Side-chain preferences of a minibinder modelled against limonene-1,2-epoxide hydrolase

A glycine lies within a surface helix of the target, limonene-1,2-epoxide hydrolase from Alphaproteobacteria. Having no side chain, it leaves the backbone exposed along a stretch that otherwise mixes acidic, small polar and nonpolar residues. The mutants compared here derive from a 63-residue minibinder whose three helices are modelled against this surface. All structures are computed, and changes in binding reflect a model's assessment of each interface rather than any measurement.

The target sequence is: MPTPIETVSAFCATFVEDGGRPAVRRWFTPTTRWVNEGISVTTGADEAIAMIDGLETSMGISTVHIDMLAIATDGTRVLTERLDRFERADGSEIGRVMIMGIFELEGDKIVEWRDYFDVTAVQKFSAG

The starting binder sequence is: MTEEKRKRDEIYERFIAWARAIIDDPEVAEEYFEEKGYPPEGRERVLEFLRRTVKKLEEEIRK

Co-folded model of the target and the binder:
Amino acid sequence: MPTPIETVSAFCATFVEDGGRPAVRRWFTPTTRWVNEGISVTTGADEAIAMIDGLETSMGISTVHIDMLAIATDGTRVLTERLDRFERADGSEIGRVMIMGIFELEGDKIVEWRDYFDVTAVQKFSAG
Amino acid sequence: MTEEKRKRDEIYERFIAWARAIIDDPEVAEEYFEEKGYPPEGRERVLEFLRRTVKKLEEEIRK
């Protein structure tokens, strides 16, 4: 059985594929909450993928690279310090943001994912 | 008000416009769900999510 750190690391490493949709399908449960503090909450993989679809349409985000800067666990939760880098379909960079995220796990599944970041940094992403 | 808020609101308005096209037109919704591969039993939950998100973003624009 993978450790909490192994689970979150694999999830984050997979997130580069198809905007994160395979990662969401594989590691989310039907009740998983994905929280972007102050902005949105999704429940389950379908809502999370709809949010990814919407961000792709509204901001041009095609690929998310998650650079894991630090990772730690208390045995049931995993805390991450990440640099998330966002690319368009043509591979050009839209922007990057430092994120502090918390994952809560049950077995090898994510049951909650909460991201905290400076929203103004994301809103400075160039549309051009 | 501020330049940062103006830029944020423009992004929110684009998301709202995309979401409303799906919410308001059954043919657009069906094409979206078929193209993205959503199973039929989850589709109403996605529509409810889009409605909740639109409402939240409109509230943020008004602040």

In the starting complex, the binder's first helix lays F15 and W18 over that glycine, target G54, while binder I11 and R14 meet target M59 and S58, respectively. Binder Y32 and K36 in the second helix, together with Y38 in the following loop, gather around target D53. The third helix brings R45, V46, F49 and R52 to the region around target D46 and E47. Each mutant is made from, and compared with, the best design so far, called the baseline, which is initially the starting sequence.

Once W18T is introduced, the predicted interaction between binder and target weakens. In the baseline, this first-helix tryptophan rests against target D53, G54 and T57, whereas the threonine mutant cannot be placed on the target with confidence. A broad indole ring suits the exposed backbone at a glycine, and a short, branched side chain presumably cannot cover the same area.

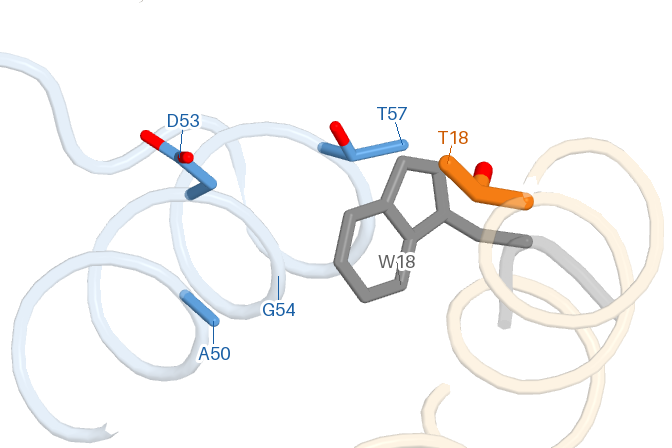
Binder substitution W18T beside target A50, D53, G54 and T57, with the old side chain in gray, the new one in orange and the target's residues in blue. These views use one predicted model apiece and draw its polar contacts as dashes; the discussion ignores those that don't recur across predictions.

Against the target, the R45G mutant is predicted to perform worse than the baseline. Binder R45, in the third helix, forms a salt bridge with target D46 and lies against E47; with glycine there, no reliable arrangement of the complex emerges. The substitution removes a positive charge facing an acidic patch and also makes the helical backbone more flexible, and either effect could contribute.

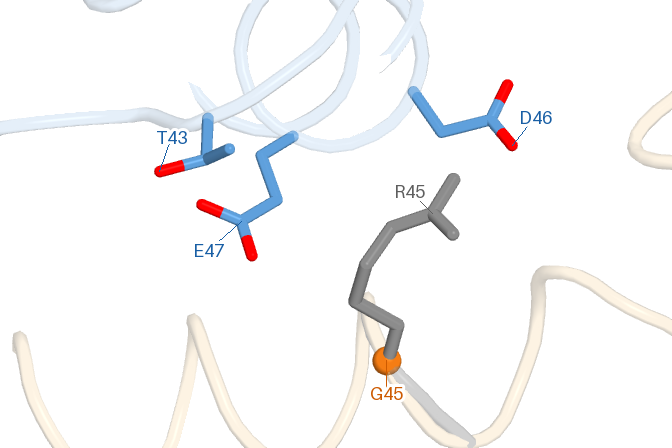
R45G, overlaid on the baseline's pose, with target T43, D46 and E47.

For the K7L mutant, we would expect binding to be weaker than the baseline's. Binder K7, in the first helix, only grazes target Q123, and the position of the mutant on the target is uncertain. So marginal a contact does not explain the decline.

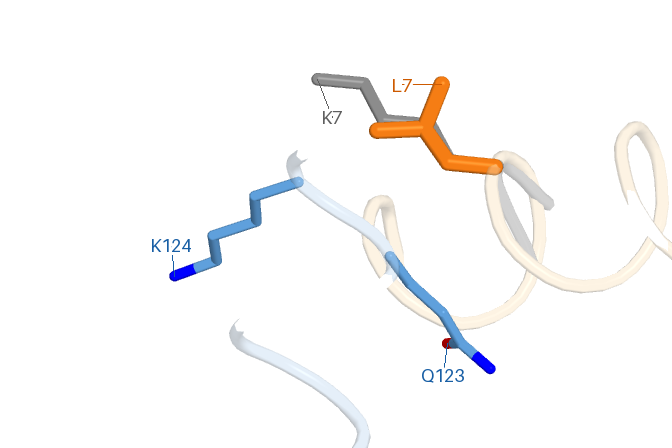
K7L, superimposed on the baseline's pose, with target Q123 and K124.

Following V46Q, the binder is predicted to hold the target more weakly. Binder V46 sits in the third helix, against target D46, and glutamine leaves the complex without a well-defined geometry. A compact nonpolar side chain may fit this spot better than a longer, flexible amide.

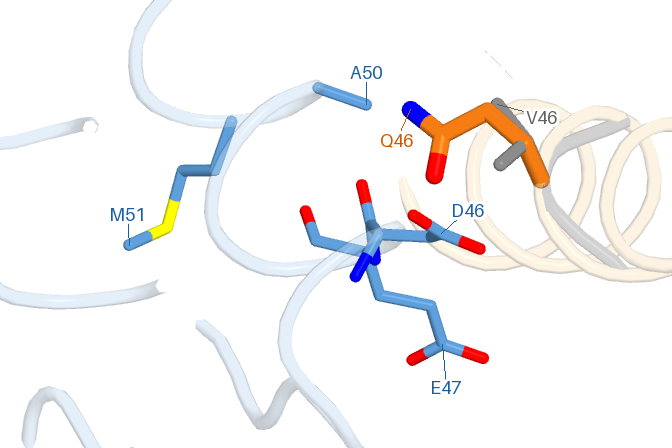
V46Q, placed in the baseline's pose, with target D46, E47, A50 and M51.

W18L probably impairs binding, according to the model. The tryptophan's contacts with target D53, G54 and T57 give way to a complex too uncertain to interpret. Because leucine is both hydrophobic and favorable in helices, the result suggests that these properties alone do not replace the large, flat ring.

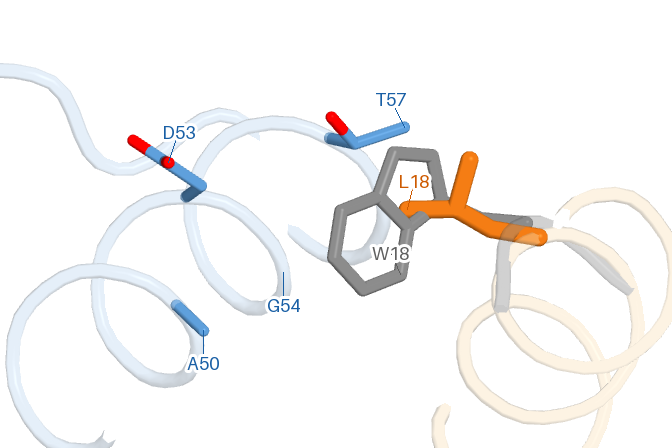
W18L beside target A50, D53, G54 and T57.

Once W18Y is introduced, the modelled interaction weakens. Tyrosine offers an aromatic ring to the same patch of target D53, G54 and T57, yet this mutant also lacks a dependable placement. The preference therefore seems to concern the size or shape of the indole more than aromatic character in general.

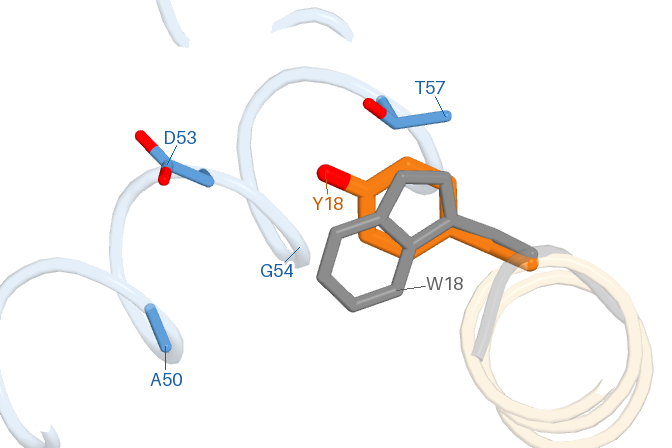
W18Y, overlaid on the baseline's pose, with target A50, D53, G54 and T57.

Against the target, the R8L mutant is expected to perform worse than the baseline. Like its first-helix neighbor K7, binder R8 makes only glancing contact with target Q123, and the leucine mutant is not confidently docked. The contacts offer no clear cause, although both substitutions exchange a positive charge at the periphery for a hydrophobic group.

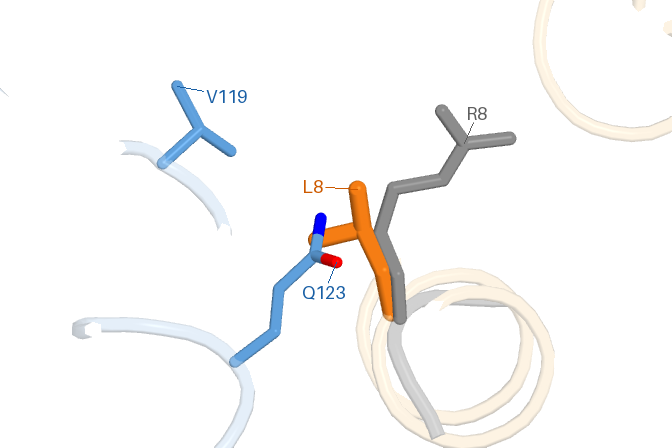
R8L, superimposed on the baseline's pose, with target V119 and Q123.

For the F49R mutant, we would expect weaker binding than for the baseline. Binder F49 projects from the third helix into a patch formed by target T42, E47, A50 and M51. Arginine could in principle pair with target E47, but the model finds no convincing way to seat the mutant. A charged group is probably a poor replacement for a ring lying against alanine and methionine.

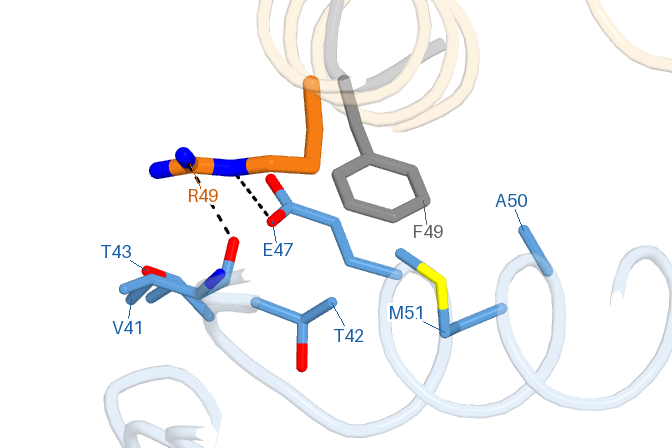
F49R among target V41, T42, T43, E47, A50 and M51.

Following L47K, the binder is predicted to bind the target far more strongly. Neither leucine nor lysine at this third-helix position keeps a consistent contact with the target. The differences appear elsewhere: binder I11 gains packing against target S58, binder K36 forms a salt bridge with target D53, and binder E4 loses its contact with target T120. The effect is thus apparently indirect. Lysine may alter how the helices settle together, or make the binder's overall charge better suited to an acidic site, but the contacts do not establish a mechanism. L47K is carried forward as the new baseline.

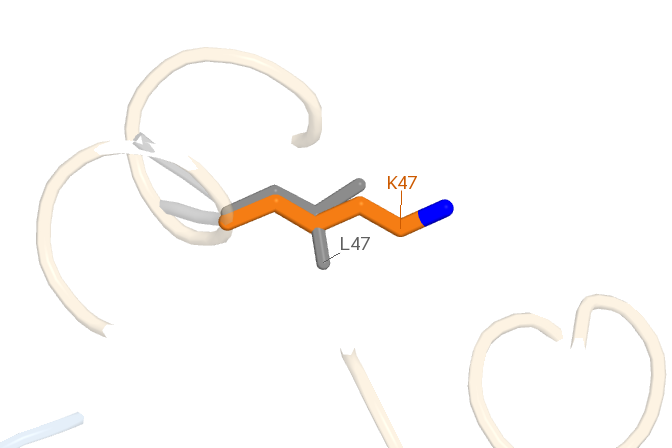
L47K on the binder, with no target residue near enough to be drawn.

T53Q probably improves binding, judging by the computed complex. The threonine, in the binder's third helix, scarcely reaches target M51. Glutamine packs against both M51 and S40 and forms a hydrogen bond to the backbone of target I39, while binder E4 gains a contact with target Q123. The longer side chain appears to span the distance to the target's strand and deliver a polar group to its backbone. The baseline becomes L47K/T53Q.

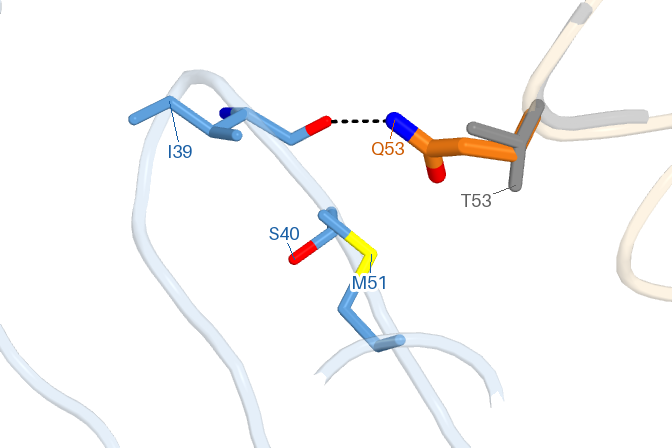
T53Q beside target I39, S40 and M51.

Once Q53M is introduced, the predicted interaction weakens sharply. Methionine preserves the packing against target S40 and M51, but the hydrogen bond to the I39 backbone disappears, as does the contact between binder E4 and target Q123. Since a side chain of similar reach keeps the local packing and still fares much worse, the value of glutamine most likely lies in its amide. Binder Q53 is retained.

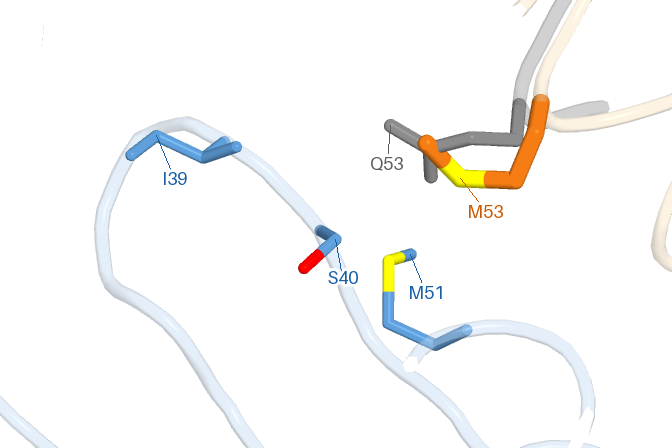
Q53M beside target I39, S40 and M51.

Against the target, the Y38R mutant is predicted to perform on par with the baseline. The tyrosine in the binder's loop leans on target D46 and hydrogen-bonds to the backbone of A50. Arginine keeps the contact with D46 and bonds to that residue's backbone instead. One backbone bond seems to stand in for another, with no evident benefit from the added charge, and the substitution is not kept.

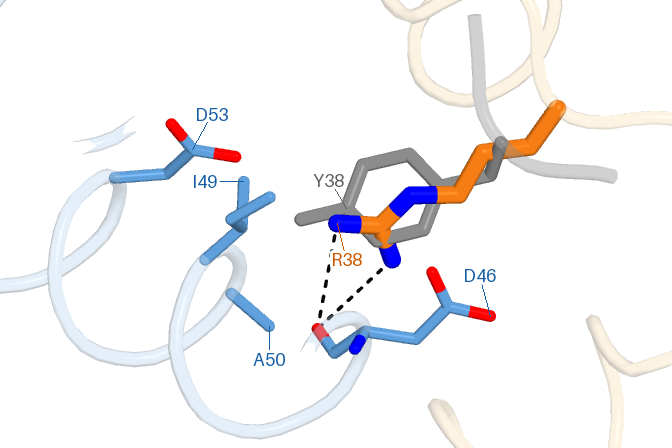
Y38R near target D46, I49, A50 and D53.

For the K7E mutant, we would expect binding to be about the same as the baseline's. Lysine brushes target Q123, and glutamate does little more at Q123 and K124; the packing of binder E4 against Q123 is lost. Tolerance of a charge reversal argues that the positive charge at binder position 7 is not essential in this baseline, and leaves the earlier K7L result unexplained. The lysine stays.

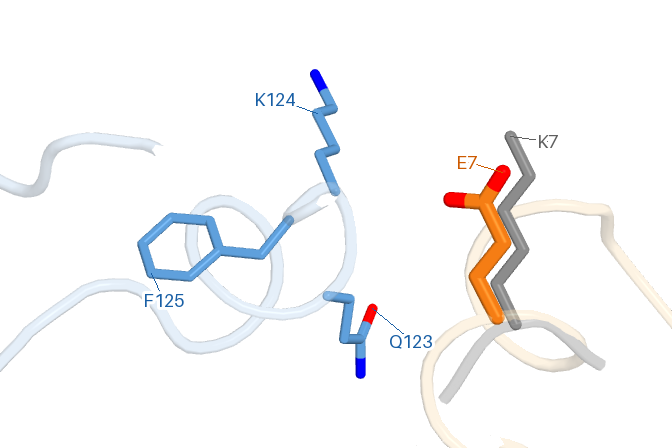
K7E near target Q123, K124 and F125.

Following W18S, the binder is expected to bind the target more weakly. Serine still touches target T57 but gives up the tryptophan's contacts with D53 and G54. This supports the reading of the threonine, leucine and tyrosine mutants, in which smaller side chains appear unable to cover the target helix as the indole does. The baseline keeps W18.

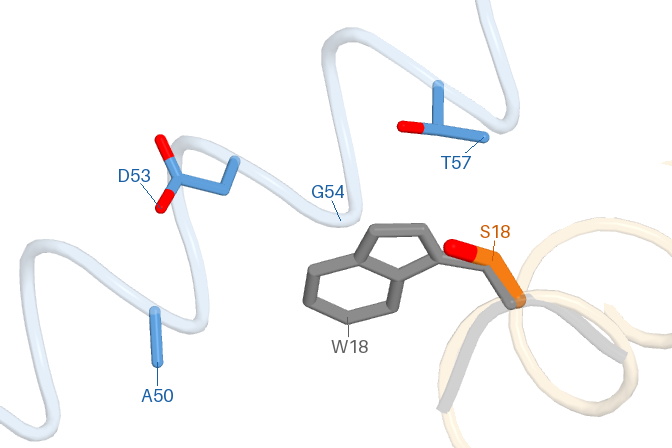
W18S beside target A50, D53, G54 and T57.

V46L probably impairs binding, and by a large predicted margin. Where valine contacts target D46, leucine lies against E47 and A50. Neighboring interactions suffer as well: binder K36 no longer packs against target D53, binder Y38 loses its hydrogen bond to the backbone of target A50, and binder F49 loses contact with that same alanine. The pattern suggests a tight space in which a little extra bulk disturbs the surrounding interface.

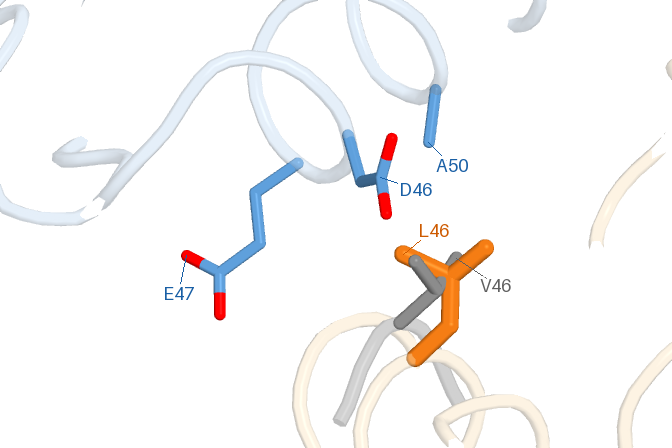
V46L beside target D46, E47 and A50.

Once V46N is introduced, the computed interaction weakens greatly. Asparagine maintains the contact with target D46, and the only loss is the packing of binder Q53 against target S40, which hardly accounts for so large a decline. Burying a polar amide without a hydrogen-bond partner may be costly. Taken with the glutamine and leucine mutants, this implies that binder position 46 favors a side chain that is both small and nonpolar, and the valine remains.

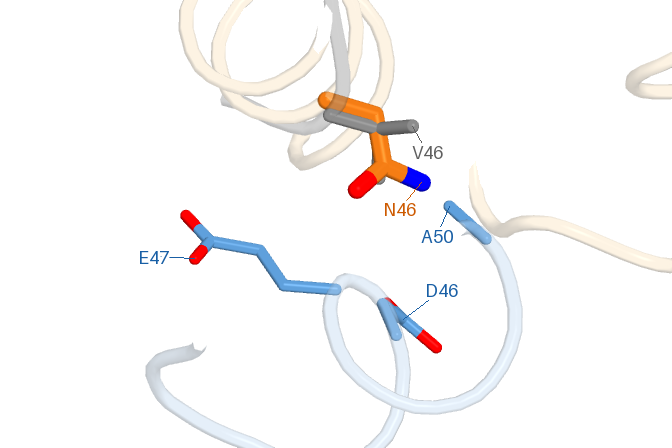
V46N beside target D46, E47 and A50.

Against the target, the F15H mutant performs about as well as the baseline in the model. Phenylalanine in the first helix covers target M51, G54 and S58. Histidine preserves these contacts, reaches L55 and hydrogen-bonds to S58. Elsewhere, binder K56 gains a hydrogen bond to the backbone of target G38, while binder E4 and Q53 lose their packing against target Q123 and S40, respectively. The gains may be offset by these losses or by the cost of removing water from a more polar ring. F15H is not carried forward.

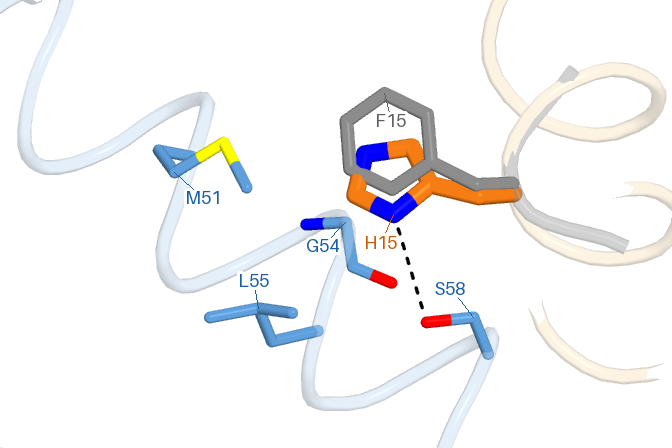
F15H beside target M51, G54, L55 and S58.

For the Y38V mutant, we would expect binding to be stronger than the baseline's. Valine keeps the loop in contact with target D46 while giving up the hydrogen bond to the backbone of A50. Binder W18 now extends its packing to target A50, and binder K56 bonds to the backbone of target G38, although binder E4 and Q53 lose contact with target Q123 and S40. The tyrosine's hydrogen bond appears dispensable, and a residue smaller than tyrosine or arginine may let the tryptophan settle more fully onto the target helix. Y38V joins the baseline.

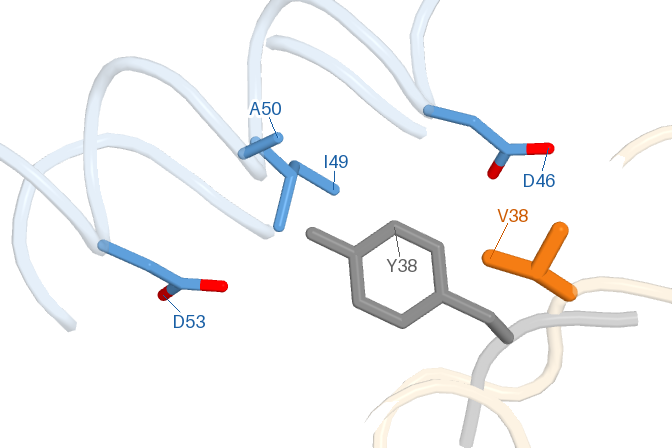
Y38V near target D46, I49, A50 and D53.

Following F49L, the binder is predicted to bind about as strongly as before. Leucine retains the contacts with target T42, E47 and M51, but neither it nor binder W18 now packs against target A50; binder Q53 regains target S40. Set beside F49R, which belongs to an earlier baseline, this suggests that nonpolar bulk matters more here than an aromatic ring. The baseline keeps F49.

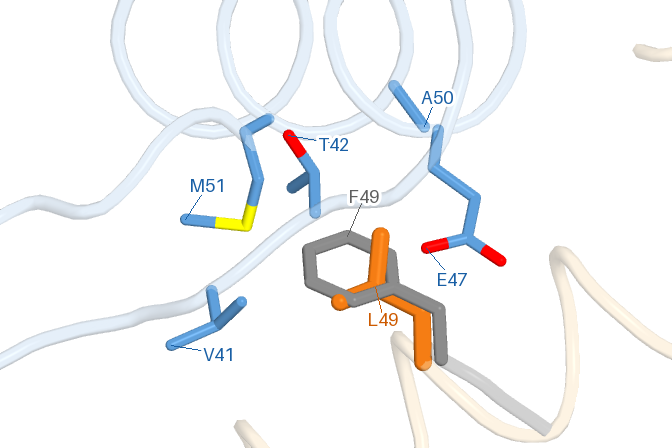
F49L among target V41, T42, E47, A50 and M51.

The best design of the series is L47K/T53Q/Y38V, which ranks far above the starting sequence in predicted binding and has a confidently modelled interface.

Its sequence is: MTEEKRKRDEIYERFIAWARAIIDDPEVAEEYFEEKGVPPEGRERVKEFLRRQVKKLEEEIRK

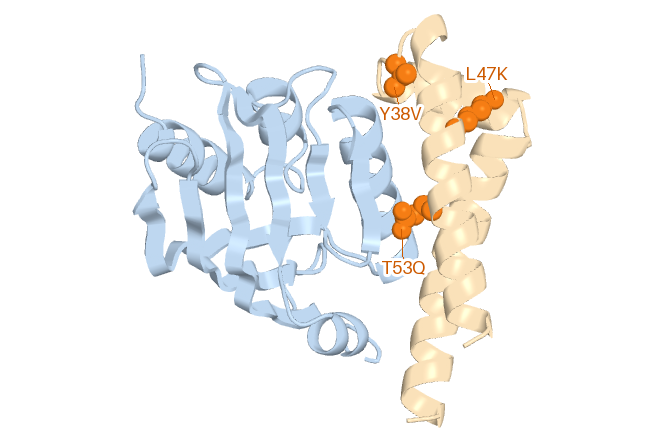
The whole final complex, with the target in pale blue, the binder in pale orange and the side chains that differ from the start as orange spheres.

The predictions favor a binder that covers the target helix around A50, M51 and G54 with large side chains. Binder position 18 prefers tryptophan to every alternative examined, position 15 accepts either phenylalanine or histidine, and position 49 accepts phenylalanine or leucine. Near target D46 the preference is for compact nonpolar residues, with valine favored at both binder positions 38 and 46. Glutamine at position 53 ties the third helix to the backbone of target I39, and lysine is strongly preferred to leucine at position 47, despite making no lasting contact of its own.

Polar residues surround this core. In the final model, binder R45 and R52 form salt bridges with target E47, binder Y32 and K36 engage target D53, and binder K7, R14 and K56 hydrogen-bond to the backbone of target A127, S58 and G38, respectively. Of these, only positions 7 and 45 are varied, so the importance of the others rests on the modelled contacts alone. The predictions argue against shrinking W18, enlarging V46 or making it polar, placing arginine at position 49, replacing R45 with glycine, removing the amide at position 53, or introducing leucine at positions 7 and 8.